Engineer: The target is a DUF3168 domain-containing protein from Pectobacteriaceae: MTEDDIYPLLGKLAHGRVYAYAVPCCDYHAPHQKHPFILFSLSQENNYNASQQLTSQKVTVSADCYAYTVAEARALREQVRAALAVLQPNKTVEYNDFDVEYEKFRMTLEVDVVR

The starting design is an 84-residue minibinder: GYASQIDHALDRLADSDPENRRFKKRIRKESRGYQRQLNRIMNRVNLDDMINFARSKAQFVAISKEQKKLAAEARRFVIYKANQ

Here is the predicted structure of the unmutated complex.
Amino acid sequence: MTEDDIYPLLGKLAHGRVYAYAVPCCDYHAPHQKHPFILFSLSQENNYNASQQLTSQKVTVSADCYAYTVAEARALREQVRAALAVLQPNKTVEYNDFDVEYEKFRMTLEVDVVR
Amino acid sequence: GYASQIDHALDRLADSDPENRRFKKRIRKESRGYQRQLNRIMNRVNLDDMINFARSKAQFVAISKEQKKLAAEARRFVIYKANQ
């Protein structure tokens, strides 16, 4: 599972302001974007047995929903939750904080998918 | 997020070192405490209390700043251990 599997699920949210890992360099001149946006990332953990056979893979999809208000950021995260439900995650975790550099609320959803 | 930054930094510290174990235990306890406080604020915002919204925002921002400081402390400790 790669970013190309996730982007189609999220890409229409936040009016298309959805980016993998970082805001593209052409947009970095506006670190305080006027509108909500989503950053997502993937990480993968592979587990092997003593015979070096792959026994499980865990992919964690992390989506950070940025907005000026709690209500906007929370609403985006619920849209992300609905969009990622098709992956049938084994575990979901929510984080809430405020990004000091972007000066925005950041409402995060992490989903674990074991395959 | 700042909680993830903290976890990432702590994962670089070997558990075989007792100083690392004590540091990780303290930082994780503080990080979980901040996460619980943020979660409590988020639950209160769901109660539609418009009069207290500005206060809730200020508290949320202040706690997030403390999480950022904690992440920086963890990173400094990793650098200190690497230079030991």

How does it sit?

Analyst: Its three helices meet a mostly beta-strand surface. Binder Met42 and Phe60 cover a largely hydrophobic patch that includes target Val70, Phe98, Phe105 and Met107. Binder Tyr2 and Ala3 lie along the target's Tyr95 to Val100 stretch, and binder Asn39 hydrogen-bonds to target Asn96. All structures and outcomes here come from computed models, not measurements.

Engineer: What do L38F, V61R and Q67D do in the first round?

Analyst: Predicted affinity decreases sharply. Binder Leu38 and Val61 originally rest against target Asp97 and Phe98 respectively, with binder Gln67 near that aspartate. The variant cannot be placed reliably, but a charge beside an aromatic ring, or an acid beside another acid, could be costly.

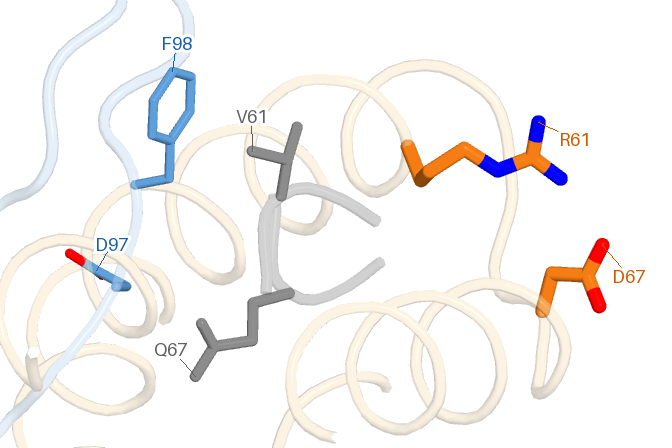
V61R and Q67D overlaid on the earlier pose near target Asp97 and Phe98, with old side chains gray, new ones orange and target residues blue. The close-ups each come from a single predicted structure, whose polar contacts are dashed; the discussion ignores those that don't recur across predictions.

Engineer: What about G1H, S4K and L47V?

Analyst: This variant ranks far higher and becomes the best design so far. In helix 1, binder Lys4 hydrogen-bonds to target Ser62 and lies against target Tyr95, reaching where serine hardly could. Binder Val47, in a loop, gains target Tyr68 and Phe105, while binder His1 meets target Arg106. The pose also shifts, so no single edit can take the credit.

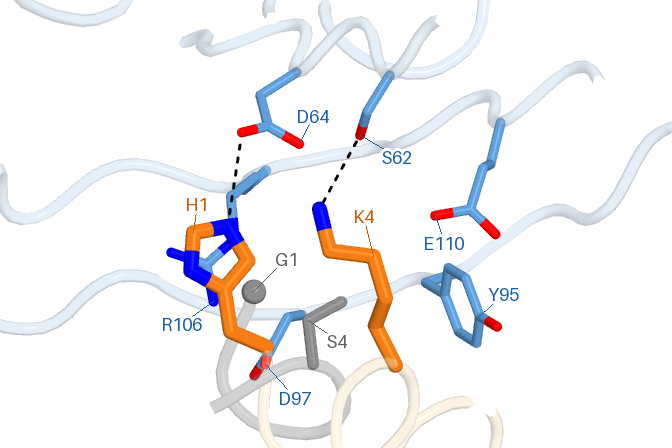
G1H and S4K with target Ser62, Asp64, Tyr95 and Arg106.

Engineer: From there, H1G and L38T?

Analyst: The pair outperforms in silico and is carried forward. Binder Gly1 only grazes target Arg106, suggesting that the histidine contact is dispensable. Binder Thr38 in helix 2, like the leucine, just skims target Asn96 and Asp97. A small polar residue may suit those neighbors, but the contacts do not explain the gain.

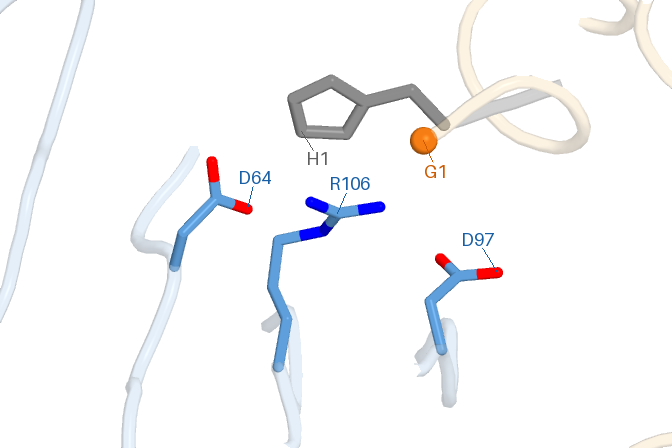
H1G near target Asp64, Asp97 and Arg106.

Engineer: How do E30L, N43D and F53L fare?

Analyst: They rank lower than the best design so far. Binder Asp43 gains a salt bridge to target Arg74, but replacing Phe53 in helix 3 removes its contact with target Phe98. Binder Val45 and Val47 also leave target Phe105, while position 30 stays off the interface. The lost hydrophobic packing may outweigh the new charge pair.

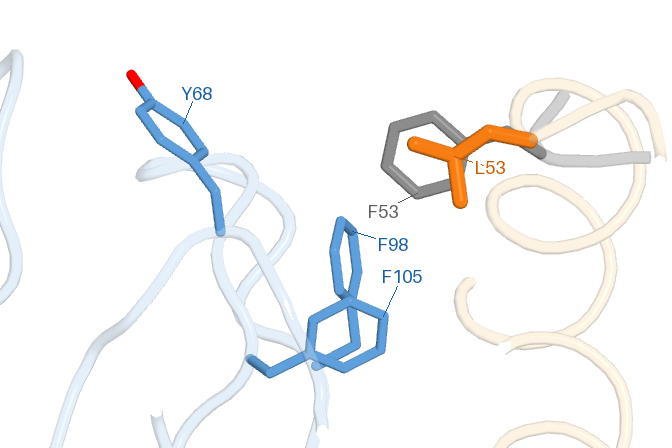
F53L with target Tyr68, Phe98 and Phe105.

Engineer: And E30L and N43D with I51E and R75E?

Analyst: These are predicted to be tolerated, ranking about the same, and are not kept. Binder positions 30, 51 and 75 make no lasting target contact before or after, and position 43 only brushes target Arg74. This points toward F53L as the previous round's problem, without isolating it.

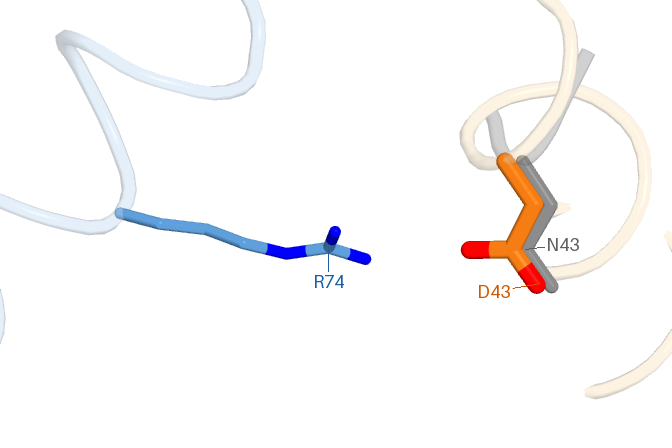
N43D beside target Arg74.

Engineer: What happens with H8K and N43Y?

Analyst: The variant is far less likely to bind, by the model. Binder His8 in helix 1 had hydrogen-bonded to target Glu110, and binder Asn43 sat at the edge of target Arg74. With no dependable pose, the cause is uncertain: lysine may miss histidine's geometry despite its favorable charge, or tyrosine may crowd the rim.

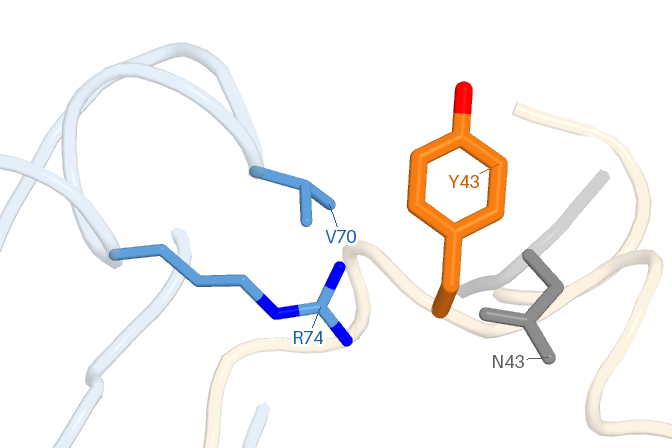
N43Y overlaid on the earlier pose near target Val70 and Arg74.

Engineer: How about K4V and H8Q?

Analyst: They underperform badly in silico. In the best design so far, binder Lys4 hydrogen-bonds to target Ser62 and forms a salt bridge with target Asp64. Valine can do neither, keeping only the contact with target Tyr95. Binder Gln8 also loses the hydrogen bond to target Glu110, so helix 1 gives up polar anchoring at both sites.

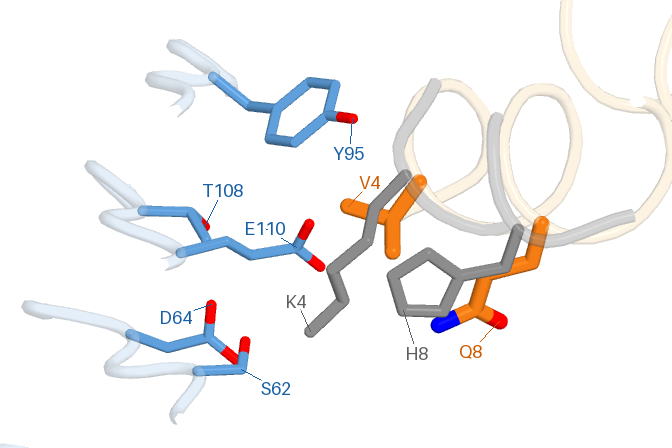
K4V and H8Q with target Ser62, Asp64, Tyr95 and Glu110.

Engineer: What of K4R, H8Y, T38R and F60W?

Analyst: Together they are predicted to be severely damaging, and the binder's placement is unresolved. Arginine preserves the charge at position 4, but every edit adds bulk, including where binder Phe60 fits against target Phe98 and Phe105. Crowding is plausible, though it cannot be traced to one position.

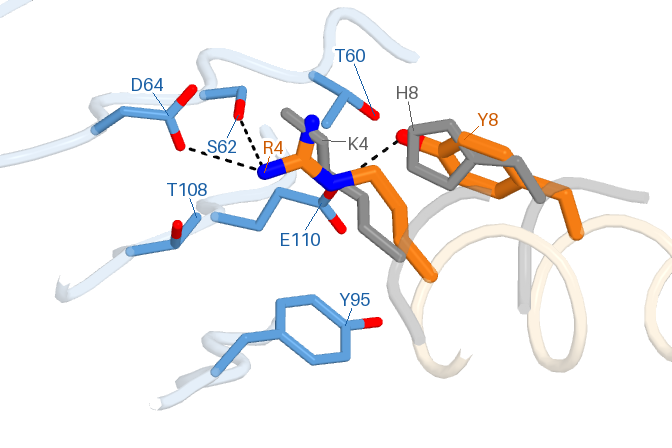
K4R and H8Y with target Ser62, Asp64, Tyr95 and Glu110.

Engineer: And K4G, F53Q and F60V?

Analyst: Predicted affinity decreases steeply. Glycine has no side chain to reach target Ser62 and Asp64. Binder Gln53 loses target Phe98, and binder Val60 keeps that ring but loses target Phe105. The pose shifts, and the loss of both the lysine and the aromatic packing probably exceeds anything gained.

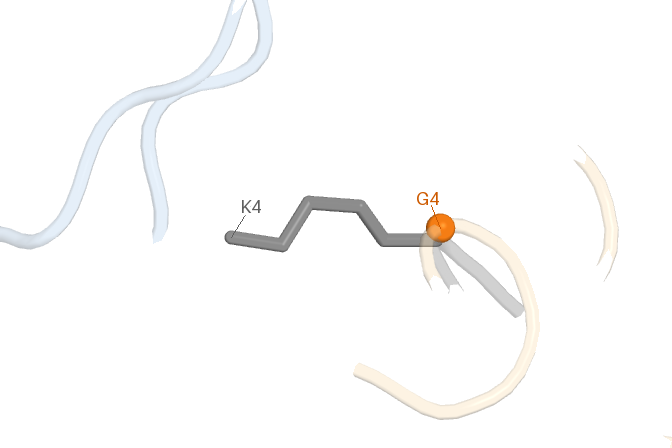
K4G, with the old binder overlaid on the new pose.

Engineer: Where do Q35I, N39Y and V61L land?

Analyst: They rank far lower, with no trustworthy pose. Beforehand, binder Asn39 hydrogen-bonds to target Asn96, binder Gln35 grazes target Tyr95, and binder Val61 sits against target Val100. Tyrosine may be too large where helix 2 meets the strand, although either other edit could contribute.

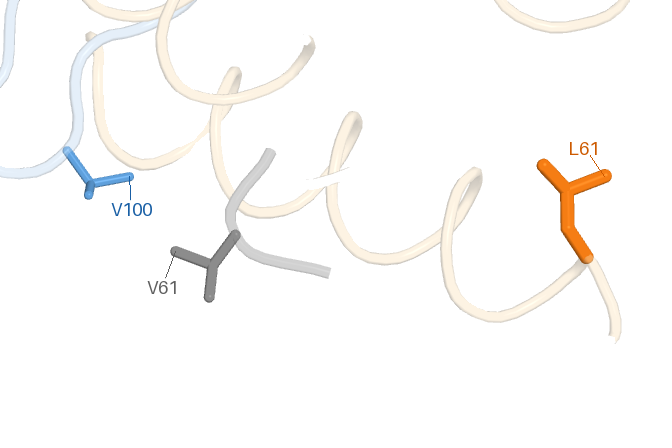
V61L overlaid on the earlier pose beside target Val100.

Engineer: What do K4M, M42Q and F60L give?

Analyst: By the model, binding becomes much less likely. Binder Met42 in helix 2 normally nestles among target Val70, Asn96, Asp97, Phe105 and Met107. Glutamine makes that position polar, while the other edits remove a charge and an aromatic ring. Any could matter, since the variant's position is too uncertain to interpret.

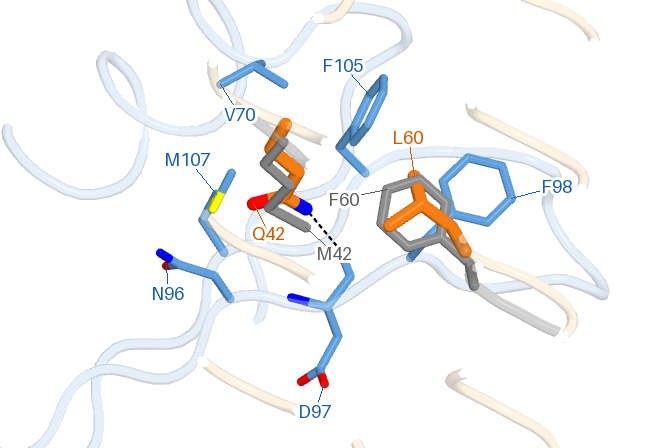
M42Q and F60L with target Val70, Phe98, Phe105 and Met107.

Engineer: K4Y with V45M?

Analyst: That pair underperforms by a wide margin in silico. Binder Tyr4 lies against target Tyr95 and Glu110 but lacks lysine's bonds to target Ser62 and Asp64. Binder Met45 keeps target Phe105, while nearby binder Val47 loses its aromatic partners. Ring packing seems a poor substitute for the salt bridge, though the loop change may also hurt.

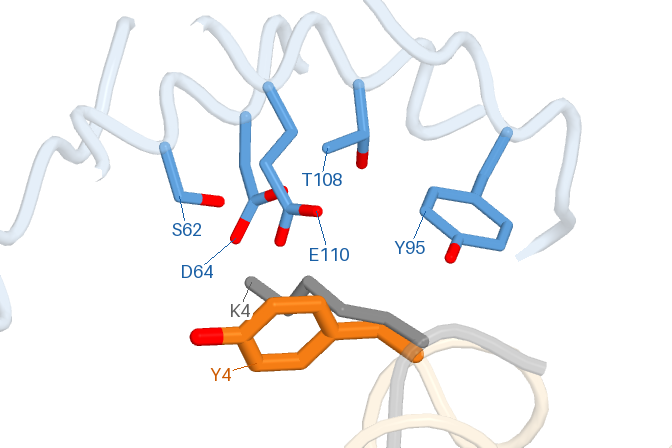
K4Y with target Ser62, Asp64, Tyr95 and Glu110.

Engineer: How does a round with D7G and K57L go?

Analyst: It is predicted to be highly damaging, and no reliable pose emerges. Binder Asp7 had hydrogen-bonded to target Tyr95. Binder Lys57 had lain along target Phe98 and paired with target Glu103, a salt bridge that leucine cannot make. Glycine may also loosen helix 1.

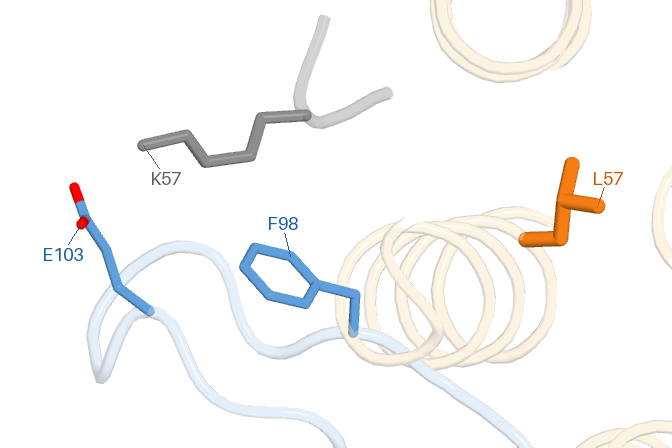
K57L overlaid on the earlier pose near target Phe98 and Glu103.

Engineer: And M42T with Q67S?

Analyst: The variant ranks far lower and cannot be positioned with confidence. Binder Gln67 only skims target Asp97, so the likelier cause is losing binder Met42. Short, branched threonine probably cannot fill the space among target Val70, Phe105 and Met107, and it is less suited to a helix.

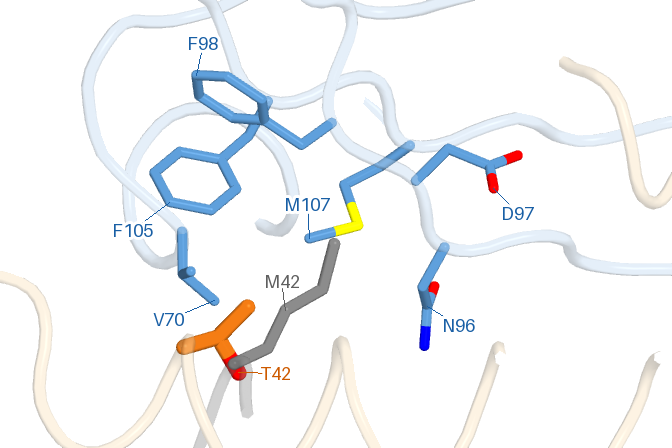
M42T among target Val70, Asn96, Phe105 and Met107.

Engineer: What about N39S, N43D, I51E and S64Q?

Analyst: Predicted affinity increases, making this the best design so far. Binder Ser39 hydrogen-bonds to the backbone of target Asn96 through both side chain and backbone, perhaps because its small size allows a close approach. Binder Gln64 in helix 3 reaches target Val100. As the pose shifts, binder Lys4 trades target Tyr95 for target Phe40 and Ser41. Binder Asp43 and Glu51 make no steady contact and appeared in a neutral round, so N39S and S64Q are the likelier contributors.

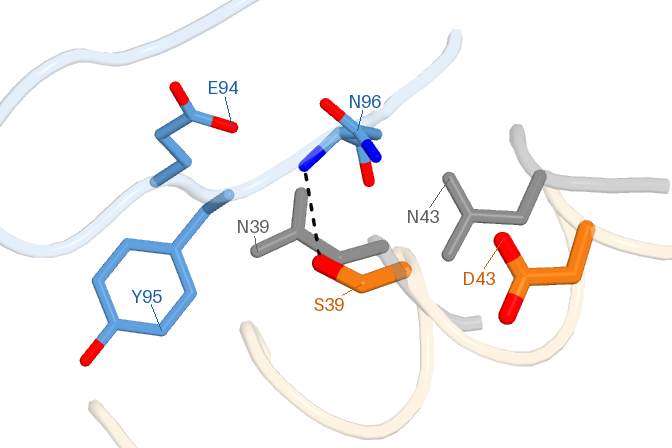
N39S and N43D near target Glu94, Tyr95 and Asn96, with the old binder overlaid on the new pose.

Engineer: From that design, S39L, V47F and F60L?

Analyst: The combination ranks lower and is dropped. Binder Leu39 loses the hydrogen bonds to target Asn96, and binder Leu60 keeps target Phe98 but not Asp97. Binder Phe47 adds contacts with target Tyr68 and Thr69, apparently too little to compensate, and helix 1 moves back toward target Tyr95.

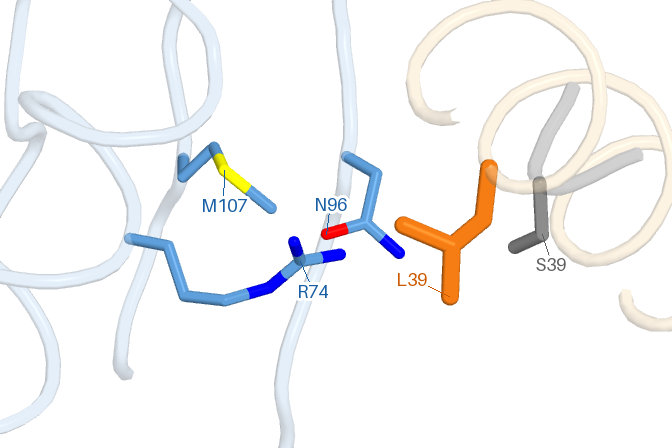
S39L near target Arg74, Asn96 and Met107, with the old binder overlaid on the new pose.

Engineer: Which design is best overall?

Analyst: The one carrying S4K, L38T, N39S, N43D, L47V, I51E and S64Q, which ranks far above the start and has a confidently predicted interface: GYAKQIDHALDRLADSDPENRRFKKRIRKESRGYQRQTSRIMDRVNVDDMENFARSKAQFVAIQKEQKKLAAEARRFVIYKANQ

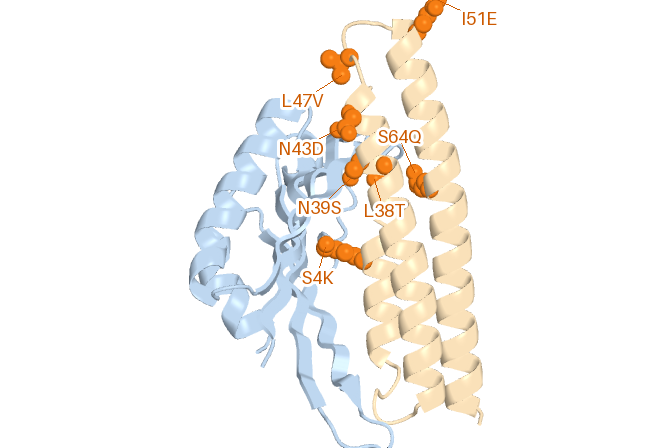
The final complex, with the target pale blue, the binder pale orange and side chains that differ from the start as orange spheres.

Engineer: So what does this target want from a binder?

Analyst: The predictions favor a hydrophobic center with polar anchors around it. At the center, they favor a long, flexible Met42 and aromatic Phe53 and Phe60 on the binder, together covering target Phe98 and Phe105. Binder Val47 and Lys57 border that patch, and binder Val61 and Gln64 extend it to target Val100. For anchors, they favor lysine at binder position 4, reaching target Ser62 and Asp64, and a small hydrogen-bonding residue at 39, against the backbone of target Asn96.

They disfavor variants that replace binder Lys4 or His8, put a polar residue at 42 or a bulky one at 39, or remove the rings at 53 and 60. Positions away from the interface, such as 30, 51 and 75, appear permissive. Because the edits come in groups, each single-position preference remains an inference.